# Fitting a minibinder to a Burkholderia DNA-binding protein

A tryptophan sits in a loop of this Burkholderia DNA-binding protein, beside a helix that mixes greasy side chains with arginines. That surface is the target for a 68-residue helical minibinder. All structures and binding effects here are computed predictions, not measurements.

The target: MATYEELKVKLDALNKEAEAARQREISTVLSDIREAVLRYEIRPEQIFPTWTRLRSPERRRGPLPSKYRNPMTGQTWSGRGRVPKWLAGPSRDDFLVDRPTP

The starting binder: MSPEEVREVEAELRRAEARQQGLEEKMTEILSRPPRMGDEETLDGLIHMSYDTLVYIIEYRKMLAAAQ

Structure prediction before any mutation:
């Protein structure tokens, strides 16, 4: 016949298993949501009508009169002054903005 | 895009994907345990960062697709 302490150990083990299962299930749900957002390019405003974007220091990296733009951060550089580090590679000309072919 | 630009965008895409995975792991951790004070604000921040990251991933994938 199992002692009280033996039963407590088994109960604690089952509780830990349940917690692990819950974690896996939530992780799967989040992954499914991510995949749907990426597949259908769902915008937050389509789900949350009152969505407010995080306040970025960038504030309004708006339209680009600039010569170069970093597609990752939205940072721009006019072609004047010090070259930003994100542009200081051998591929500088490849970041040119608004270079349509005729 | 040049081959070097493609590699740079691919590297940034990988970093964004890794960032997204870390955000999802943190959200899973918080959601898997009983609620604590401050969790709602923390989750709100994580959700916003996650959506910003997903938008960047979409943009990077479009840039790479256009380069093919």
């Amino acid at each position: 016949m199992a002692t009280y302490e033996e039963l407590k150990v088994k109960l604690d083990a089952l509780n830990k298993e349940a917690e692990a299962a819950r974690q896996r299930e939530i992780s799967t749900v989040l992954s499914d949501i991510r995949e749907a957002v990426l597949r259908y390019e769902i915008r937050p405003e389509q789900i949350f009508p009152t969505w407010t974007r995080l306040r970025s220091p960038e504030r309004r990296r708006g339209p680009l009169p600039s010569k170069y733009r970093n597609p990752m951060t939205g940072q721009t550089w006019s072609g004047r002054g010090r070259v930003p580090k994100w542009l200081a590679g051998p591929s500088r000309d490849d970041f040119l903005v608004d270079r349509p072919t005729p | 895009m040049s081959p070097e630009e493609v590699r740079e965008v691919e590297a940034e895409l990988r970093r964004a994907e890794a960032r997204q995975q870390g955000l999802e792991e943190k959200m899973t951790e918080i959601l898997s345990r009983p609620p604590r004070m401050g969790d709602e604000e923390t989750l709100d921040g994580l959700i916003h960062m996650s959506y910003d990251t997903l938008v960047y991933i979409i943009e990077y994938r479009k840039m790479l697709a256009a380069a093919q």

The binder's first helix lies along the target's helix, from Arg22 to Arg34. Its second helix covers the target's Val37 and Leu38 and reaches that tryptophan, Trp51. Each trial makes one edit to the current lead, the best design so far.

## 1. What does arginine 61 to isoleucine do?

The binder's Arg61, on the second helix, only grazes the target's Leu38. With isoleucine there, the design scores far below the current lead, and no reliable pose emerges. So faint a contact does not explain the loss.

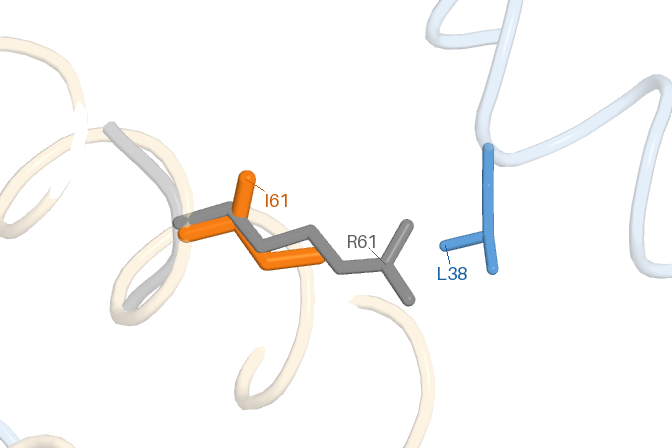
Arginine 61 (gray) to isoleucine (orange), overlaid on the earlier pose, with the target's Leu38 in blue. Here and below, any dashes link polar atoms that lie close in one sampled model; some don't hold up in repeat predictions, and the text doesn't count them.

## 2. How does serine 32 to arginine fare?

Ser32, on the binder's first helix, rests against the target's Gln23. Arginine is predicted to be strongly deleterious. The binder cannot be placed with confidence, perhaps because a long, charged side chain fits poorly where a small one sat.

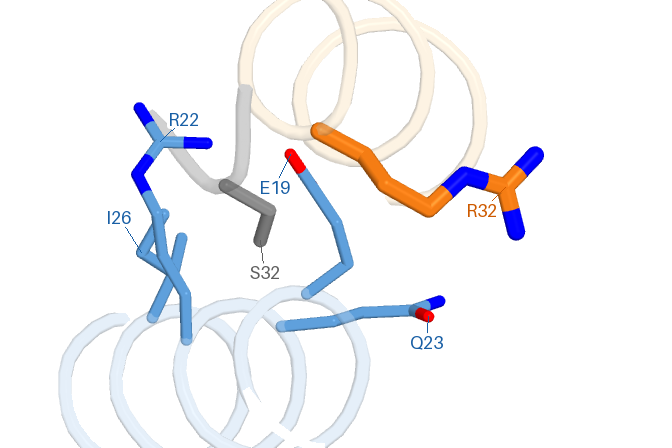
Serine 32 to arginine, with the target's Glu19, Arg22, Gln23 and Ile26.

## 3. What comes of glutamate 24 to aspartate?

The binder's Glu24, also on the first helix, lies against the target's Arg34 and forms a salt bridge with it. Aspartate scores far below the current lead, with no dependable pose. The charge is unchanged, so the shorter reach is the likely cause.

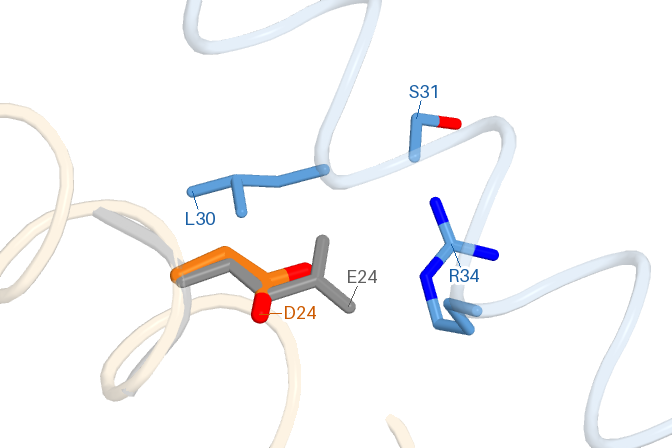
Glutamate 24 to aspartate, overlaid on the earlier pose, with the target's Leu30, Ser31 and Arg34.

## 4. And glutamate 24 to glutamine?

This edit keeps the length of the side chain facing the target's Arg34 but removes its charge. It is predicted to be deleterious. The pose is uncertain, plausibly because an amide cannot form the salt bridge.

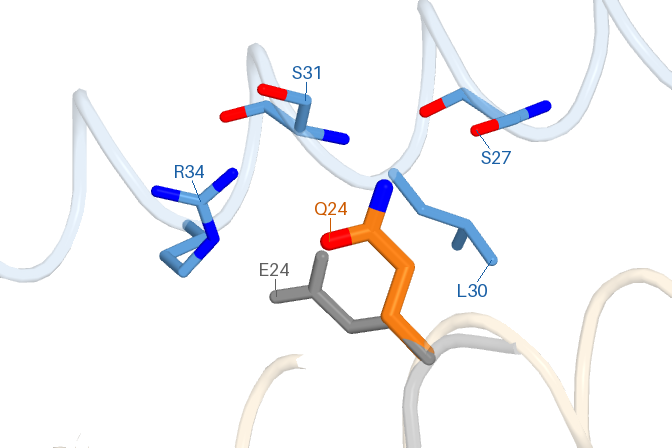
Glutamate 24 to glutamine, overlaid on the earlier pose, with the target's Ser27, Leu30, Ser31 and Arg34.

## 5. What about methionine 49 to glutamine?

Met49, on the binder's second helix, has no lasting contact with the target. The more polar glutamine is predicted to be neutral and is not kept. The pose shifts, but glutamine finds no steady partner either.

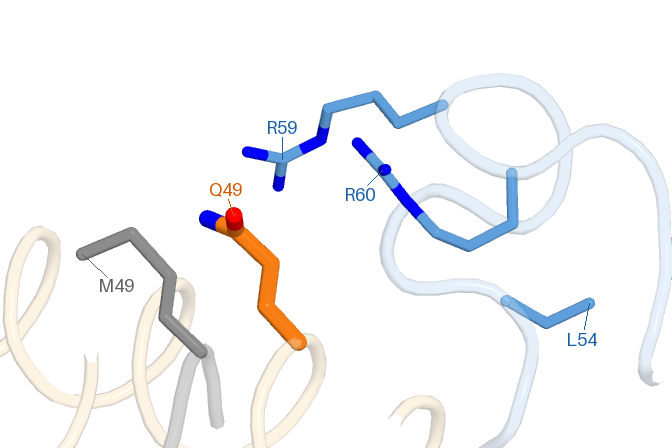
Methionine 49 to glutamine, with the target's Leu54, Arg59 and Arg60.

## 6. How does glutamine 20 to tyrosine compare?

The binder's Gln20 touches the target's Arg34 from the first helix. Tyrosine scores below the current lead and leaves the placement unresolved. Its ring may crowd the neighboring salt bridge.

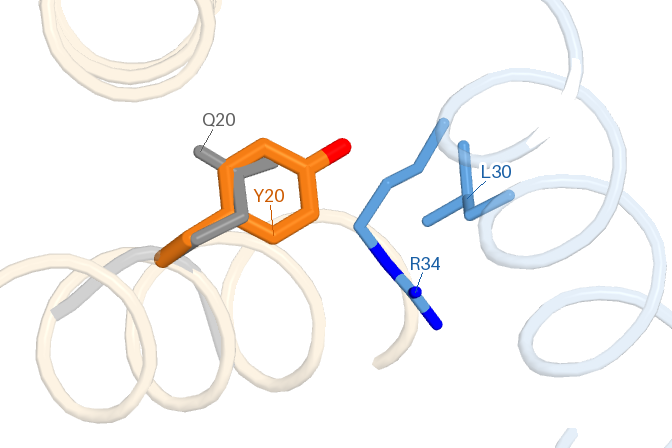
Glutamine 20 to tyrosine, overlaid on the earlier pose, with the target's Leu30 and Arg34.

## 7. What does valine 55 to glutamate do?

Val55, on the binder's second helix, makes no consistent target contact. The glutamate variant scores far above the current lead and replaces it. In a shifted pose, Glu55 forms a salt bridge with the target's Arg53. A longer, negative side chain probably anchors a loop that valine could not engage.

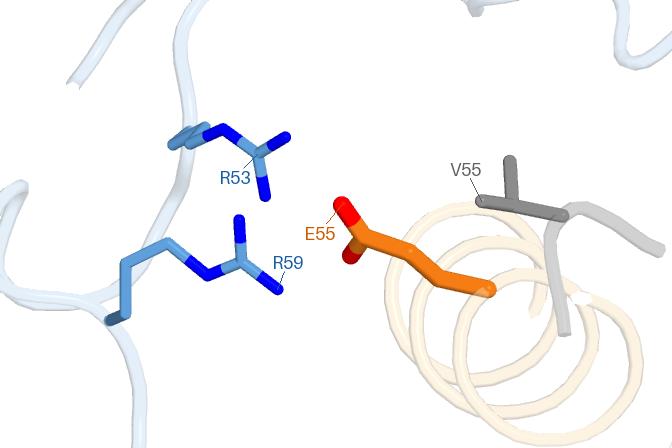
Valine 55 to glutamate, with the target's Arg53 and Arg59.

## 8. What comes of serine 32 to glutamate?

An acid now replaces the binder's small serine beside the target's Gln23. The edit is predicted to be strongly deleterious, and no trustworthy pose results. Both charges fare badly here, which suggests a problem of size or of burying any charge.

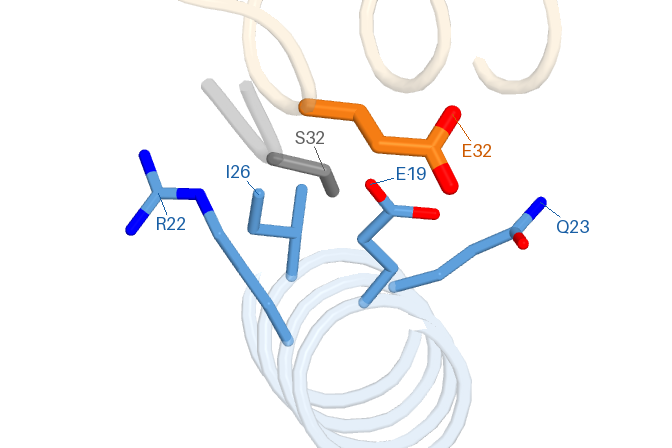
Serine 32 to glutamate, with the target's Glu19, Arg22, Gln23 and Ile26.

## 9. How does glutamate 24 to glutamine fare alongside Glu55?

In the current lead, the binder's Glu24 still pairs with the target's Arg34. Glutamine scores far below it. The binder adopts a different pose, where Gln24 touches the target's Leu30 and hydrogen-bonds to Ser31, Arg34 and the backbone of Ser27. Those bonds apparently cannot replace the charge pair.

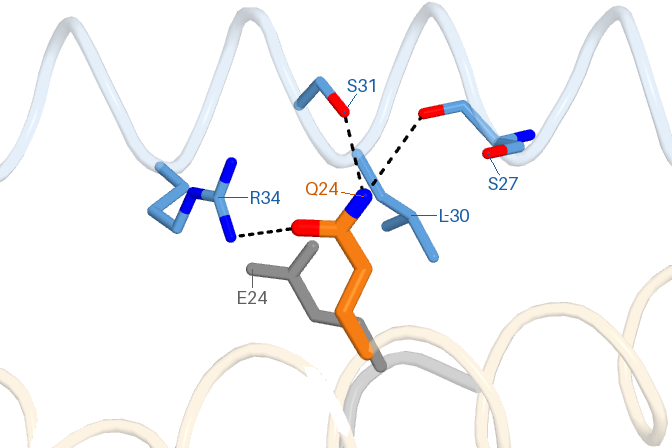
Glutamate 24 to glutamine, with the target's Ser27, Leu30, Ser31 and Arg34.

## 10. What about histidine 48 to alanine?

From the second helix, the binder's His48 leans on the target's Trp51 and Leu54 and hydrogen-bonds to the backbone of Thr52. Alanine is predicted to be deleterious. The pose moves and Ala48 merely brushes the target's Ser56, so the cost likely reflects the ring's lost packing and hydrogen bond.

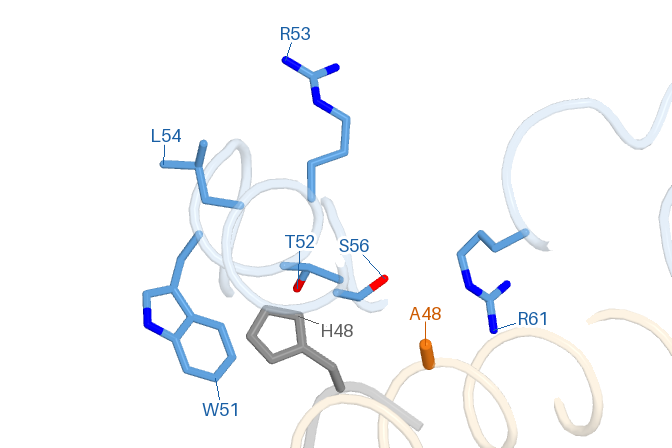
Histidine 48 to alanine, with target residues including Trp51, Thr52, Leu54 and Ser56.

## 11. What does glutamate 24 to isoleucine do?

A branched hydrocarbon replaces the binder's partner for the target's Arg34. The variant scores far below the current lead and has no convincing pose. Isoleucine offers neither the charge nor the reach this position seems to need.

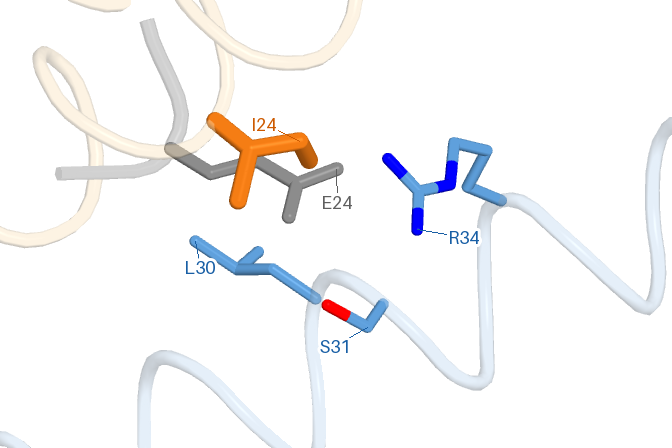
Glutamate 24 to isoleucine, with the target's Leu30, Ser31 and Arg34.

## 12. How does leucine 54 to phenylalanine compare?

The binder's Leu54, on the second helix, sits against the target's Arg34, Val37 and Leu38. Phenylalanine is predicted to be beneficial and is carried forward. It touches the same residues, while the pose shifts and the binder's Thr28 loses contact with the target's Ser27. The broader ring may cover this largely greasy patch more fully.

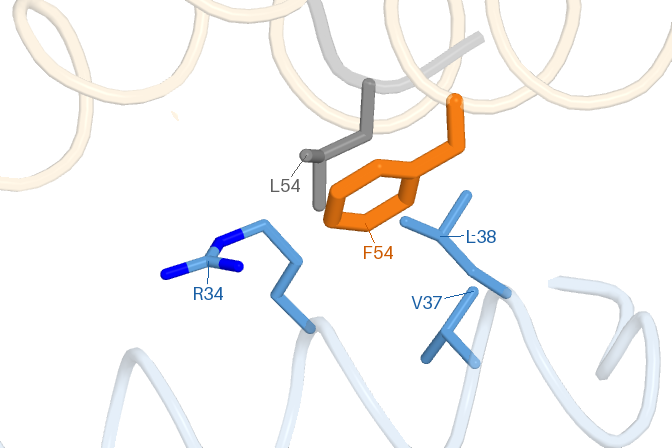
Leucine 54 to phenylalanine, with the target's Arg34, Val37 and Leu38.

## 13. What comes of tyrosine 51 to phenylalanine?

One turn away, the binder's Tyr51 nestles among the target's Val37, Arg43, Pro44 and Trp51. Without its hydroxyl, the design scores above the current lead and takes over. The pose adjusts, and Phe51 keeps these contacts except Arg43. A plain ring probably suits the mostly nonpolar pocket, where a hydroxyl is costly to bury.

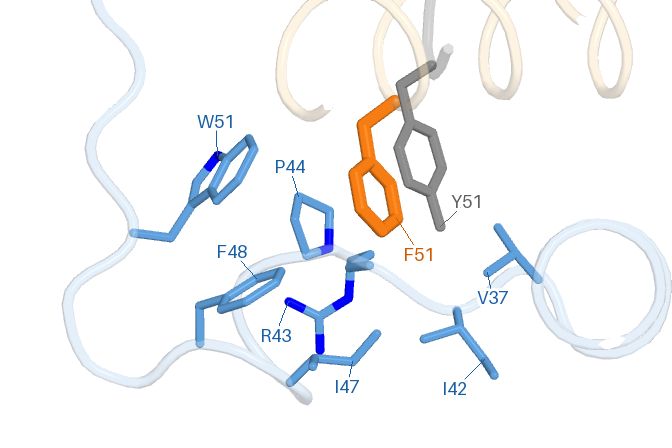
Tyrosine 51 to phenylalanine, with target residues including Val37, Arg43, Pro44 and Trp51.

## 14. How does glycine 45 to phenylalanine fare?

Gly45, on the binder's second helix, has no regular partner on the target. Adding a ring is predicted to be neutral, so glycine stays. Although the pose shifts, Phe45 makes no lasting contact, which may be why its bulk adds nothing.

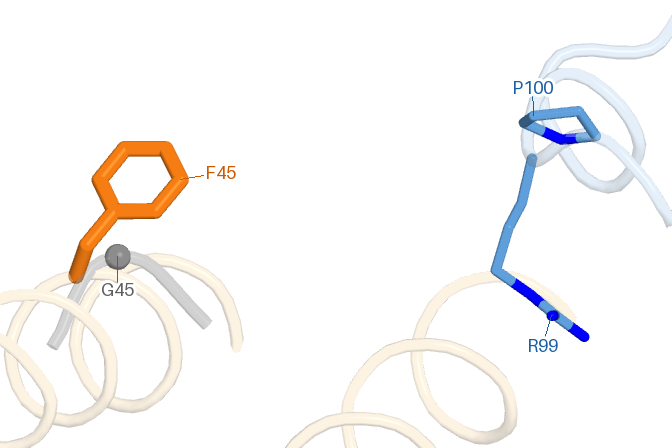
Glycine 45 to phenylalanine, with the target's Arg99 and Pro100.

## 15. What about glutamate 8 to glycine?

Early in the first helix, the binder's Glu8 skims the target's Leu64 and Arg80. Glycine scores about level with the current lead and is not kept. Those light contacts vanish in a shifted pose, suggesting they contribute little.

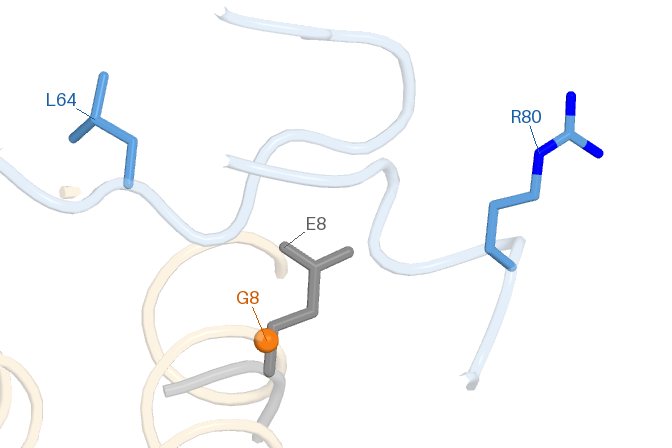
Glutamate 8 to glycine, with the target's Leu64 and Arg80.

## 16. What does aspartate 52 to asparagine do?

The binder's Asp52, on the second helix, just reaches the target's Arg53. Removing its charge is predicted to be neutral, and the current lead stands. The pose moves and Asn52 has no steady contact. This acid seems to matter much less than Glu55.

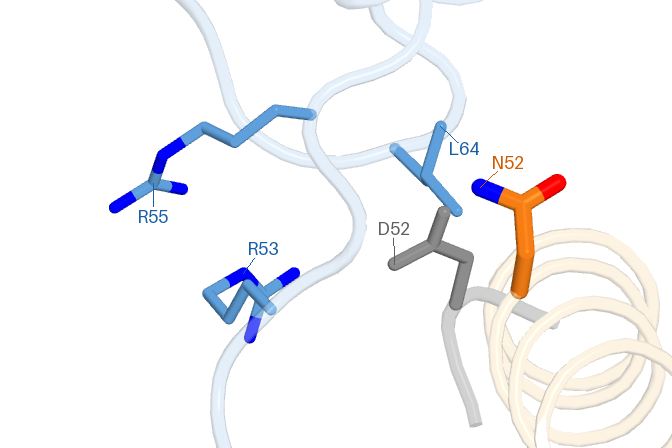
Aspartate 52 to asparagine, with the target's Arg53, Arg55 and Leu64.

## 17. How does glutamate 41 to alanine compare?

The binder's Glu41, early in the second helix, has no persistent target contact. Alanine scores about the same and is not adopted. It too stays unengaged as the pose shifts, so the position probably lies outside the interface.

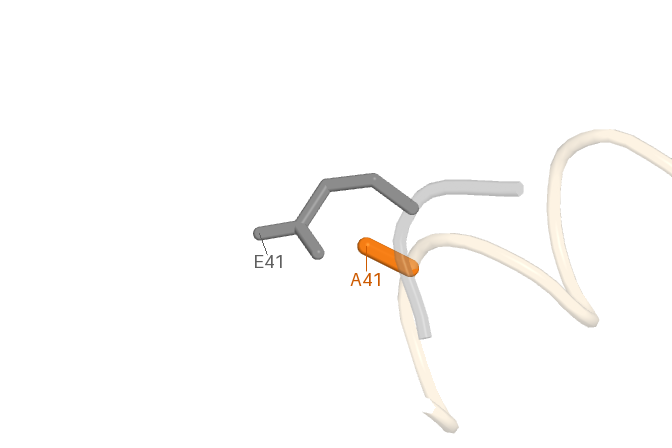
Glutamate 41 to alanine on the binder, with no target residue near enough to draw.

## 18. What does glutamate 24 to aspartate do in the current lead?

The binder's Glu24 now rests on the target's Leu30 as well as its salt-bridge partner, Arg34. Shortening it is predicted to be strongly deleterious. Asp24 keeps the bridge but loses the packing, the pose shifts, and the binder's Thr28 leaves the target's Gln23. Glutamate's length likely lets the charges pair while the helix stays seated.

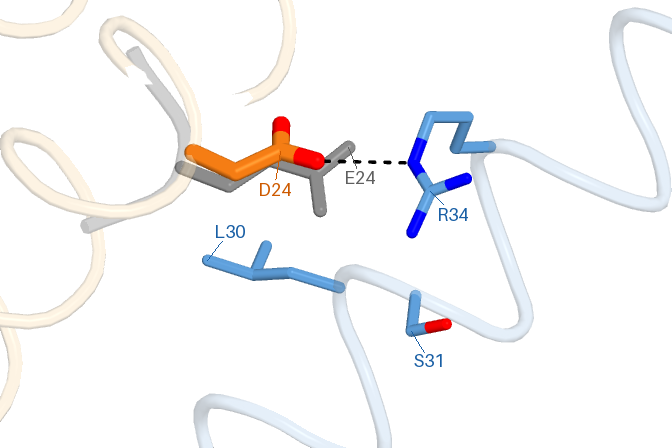
Glutamate 24 to aspartate, with the target's Leu30, Ser31 and Arg34.

## What this target wants

The best design carries valine 55 to glutamate, leucine 54 to phenylalanine and tyrosine 51 to phenylalanine. It scores far above the start, and its interface is predicted with confidence.

Its sequence: MSPEEVREVEAELRRAEARQQGLEEKMTEILSRPPRMGDEETLDGLIHMSFDTFEYIIEYRKMLAAAQ

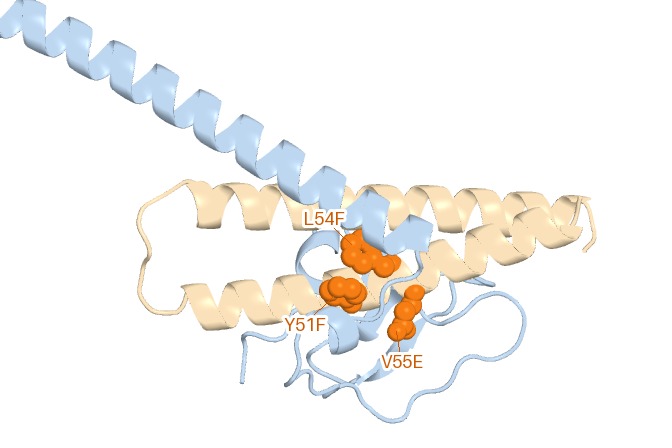
The final complex, with the target pale blue, the binder pale orange and side chains that differ from the start as orange spheres.

The predictions favor an aromatic center flanked by salt bridges. The binder's Phe51 meets the target's Val37, Pro44 and Trp51, while Phe54 covers the target's Arg34, Val37 and Leu38. Histidine is preferred to alanine at binder position 48, against the tryptophan loop. On the flanks, the binder's Glu55 pairs with the target's Arg53 and Glu24 with Arg34, where both charge and length appear necessary.

The predictions disfavor long, charged side chains at binder position 32, tyrosine at 20 and, for unclear reasons, isoleucine at 61. The edits tried at 8, 41, 45, 49 and 52, which have little or no target contact, leave predicted binding about the same.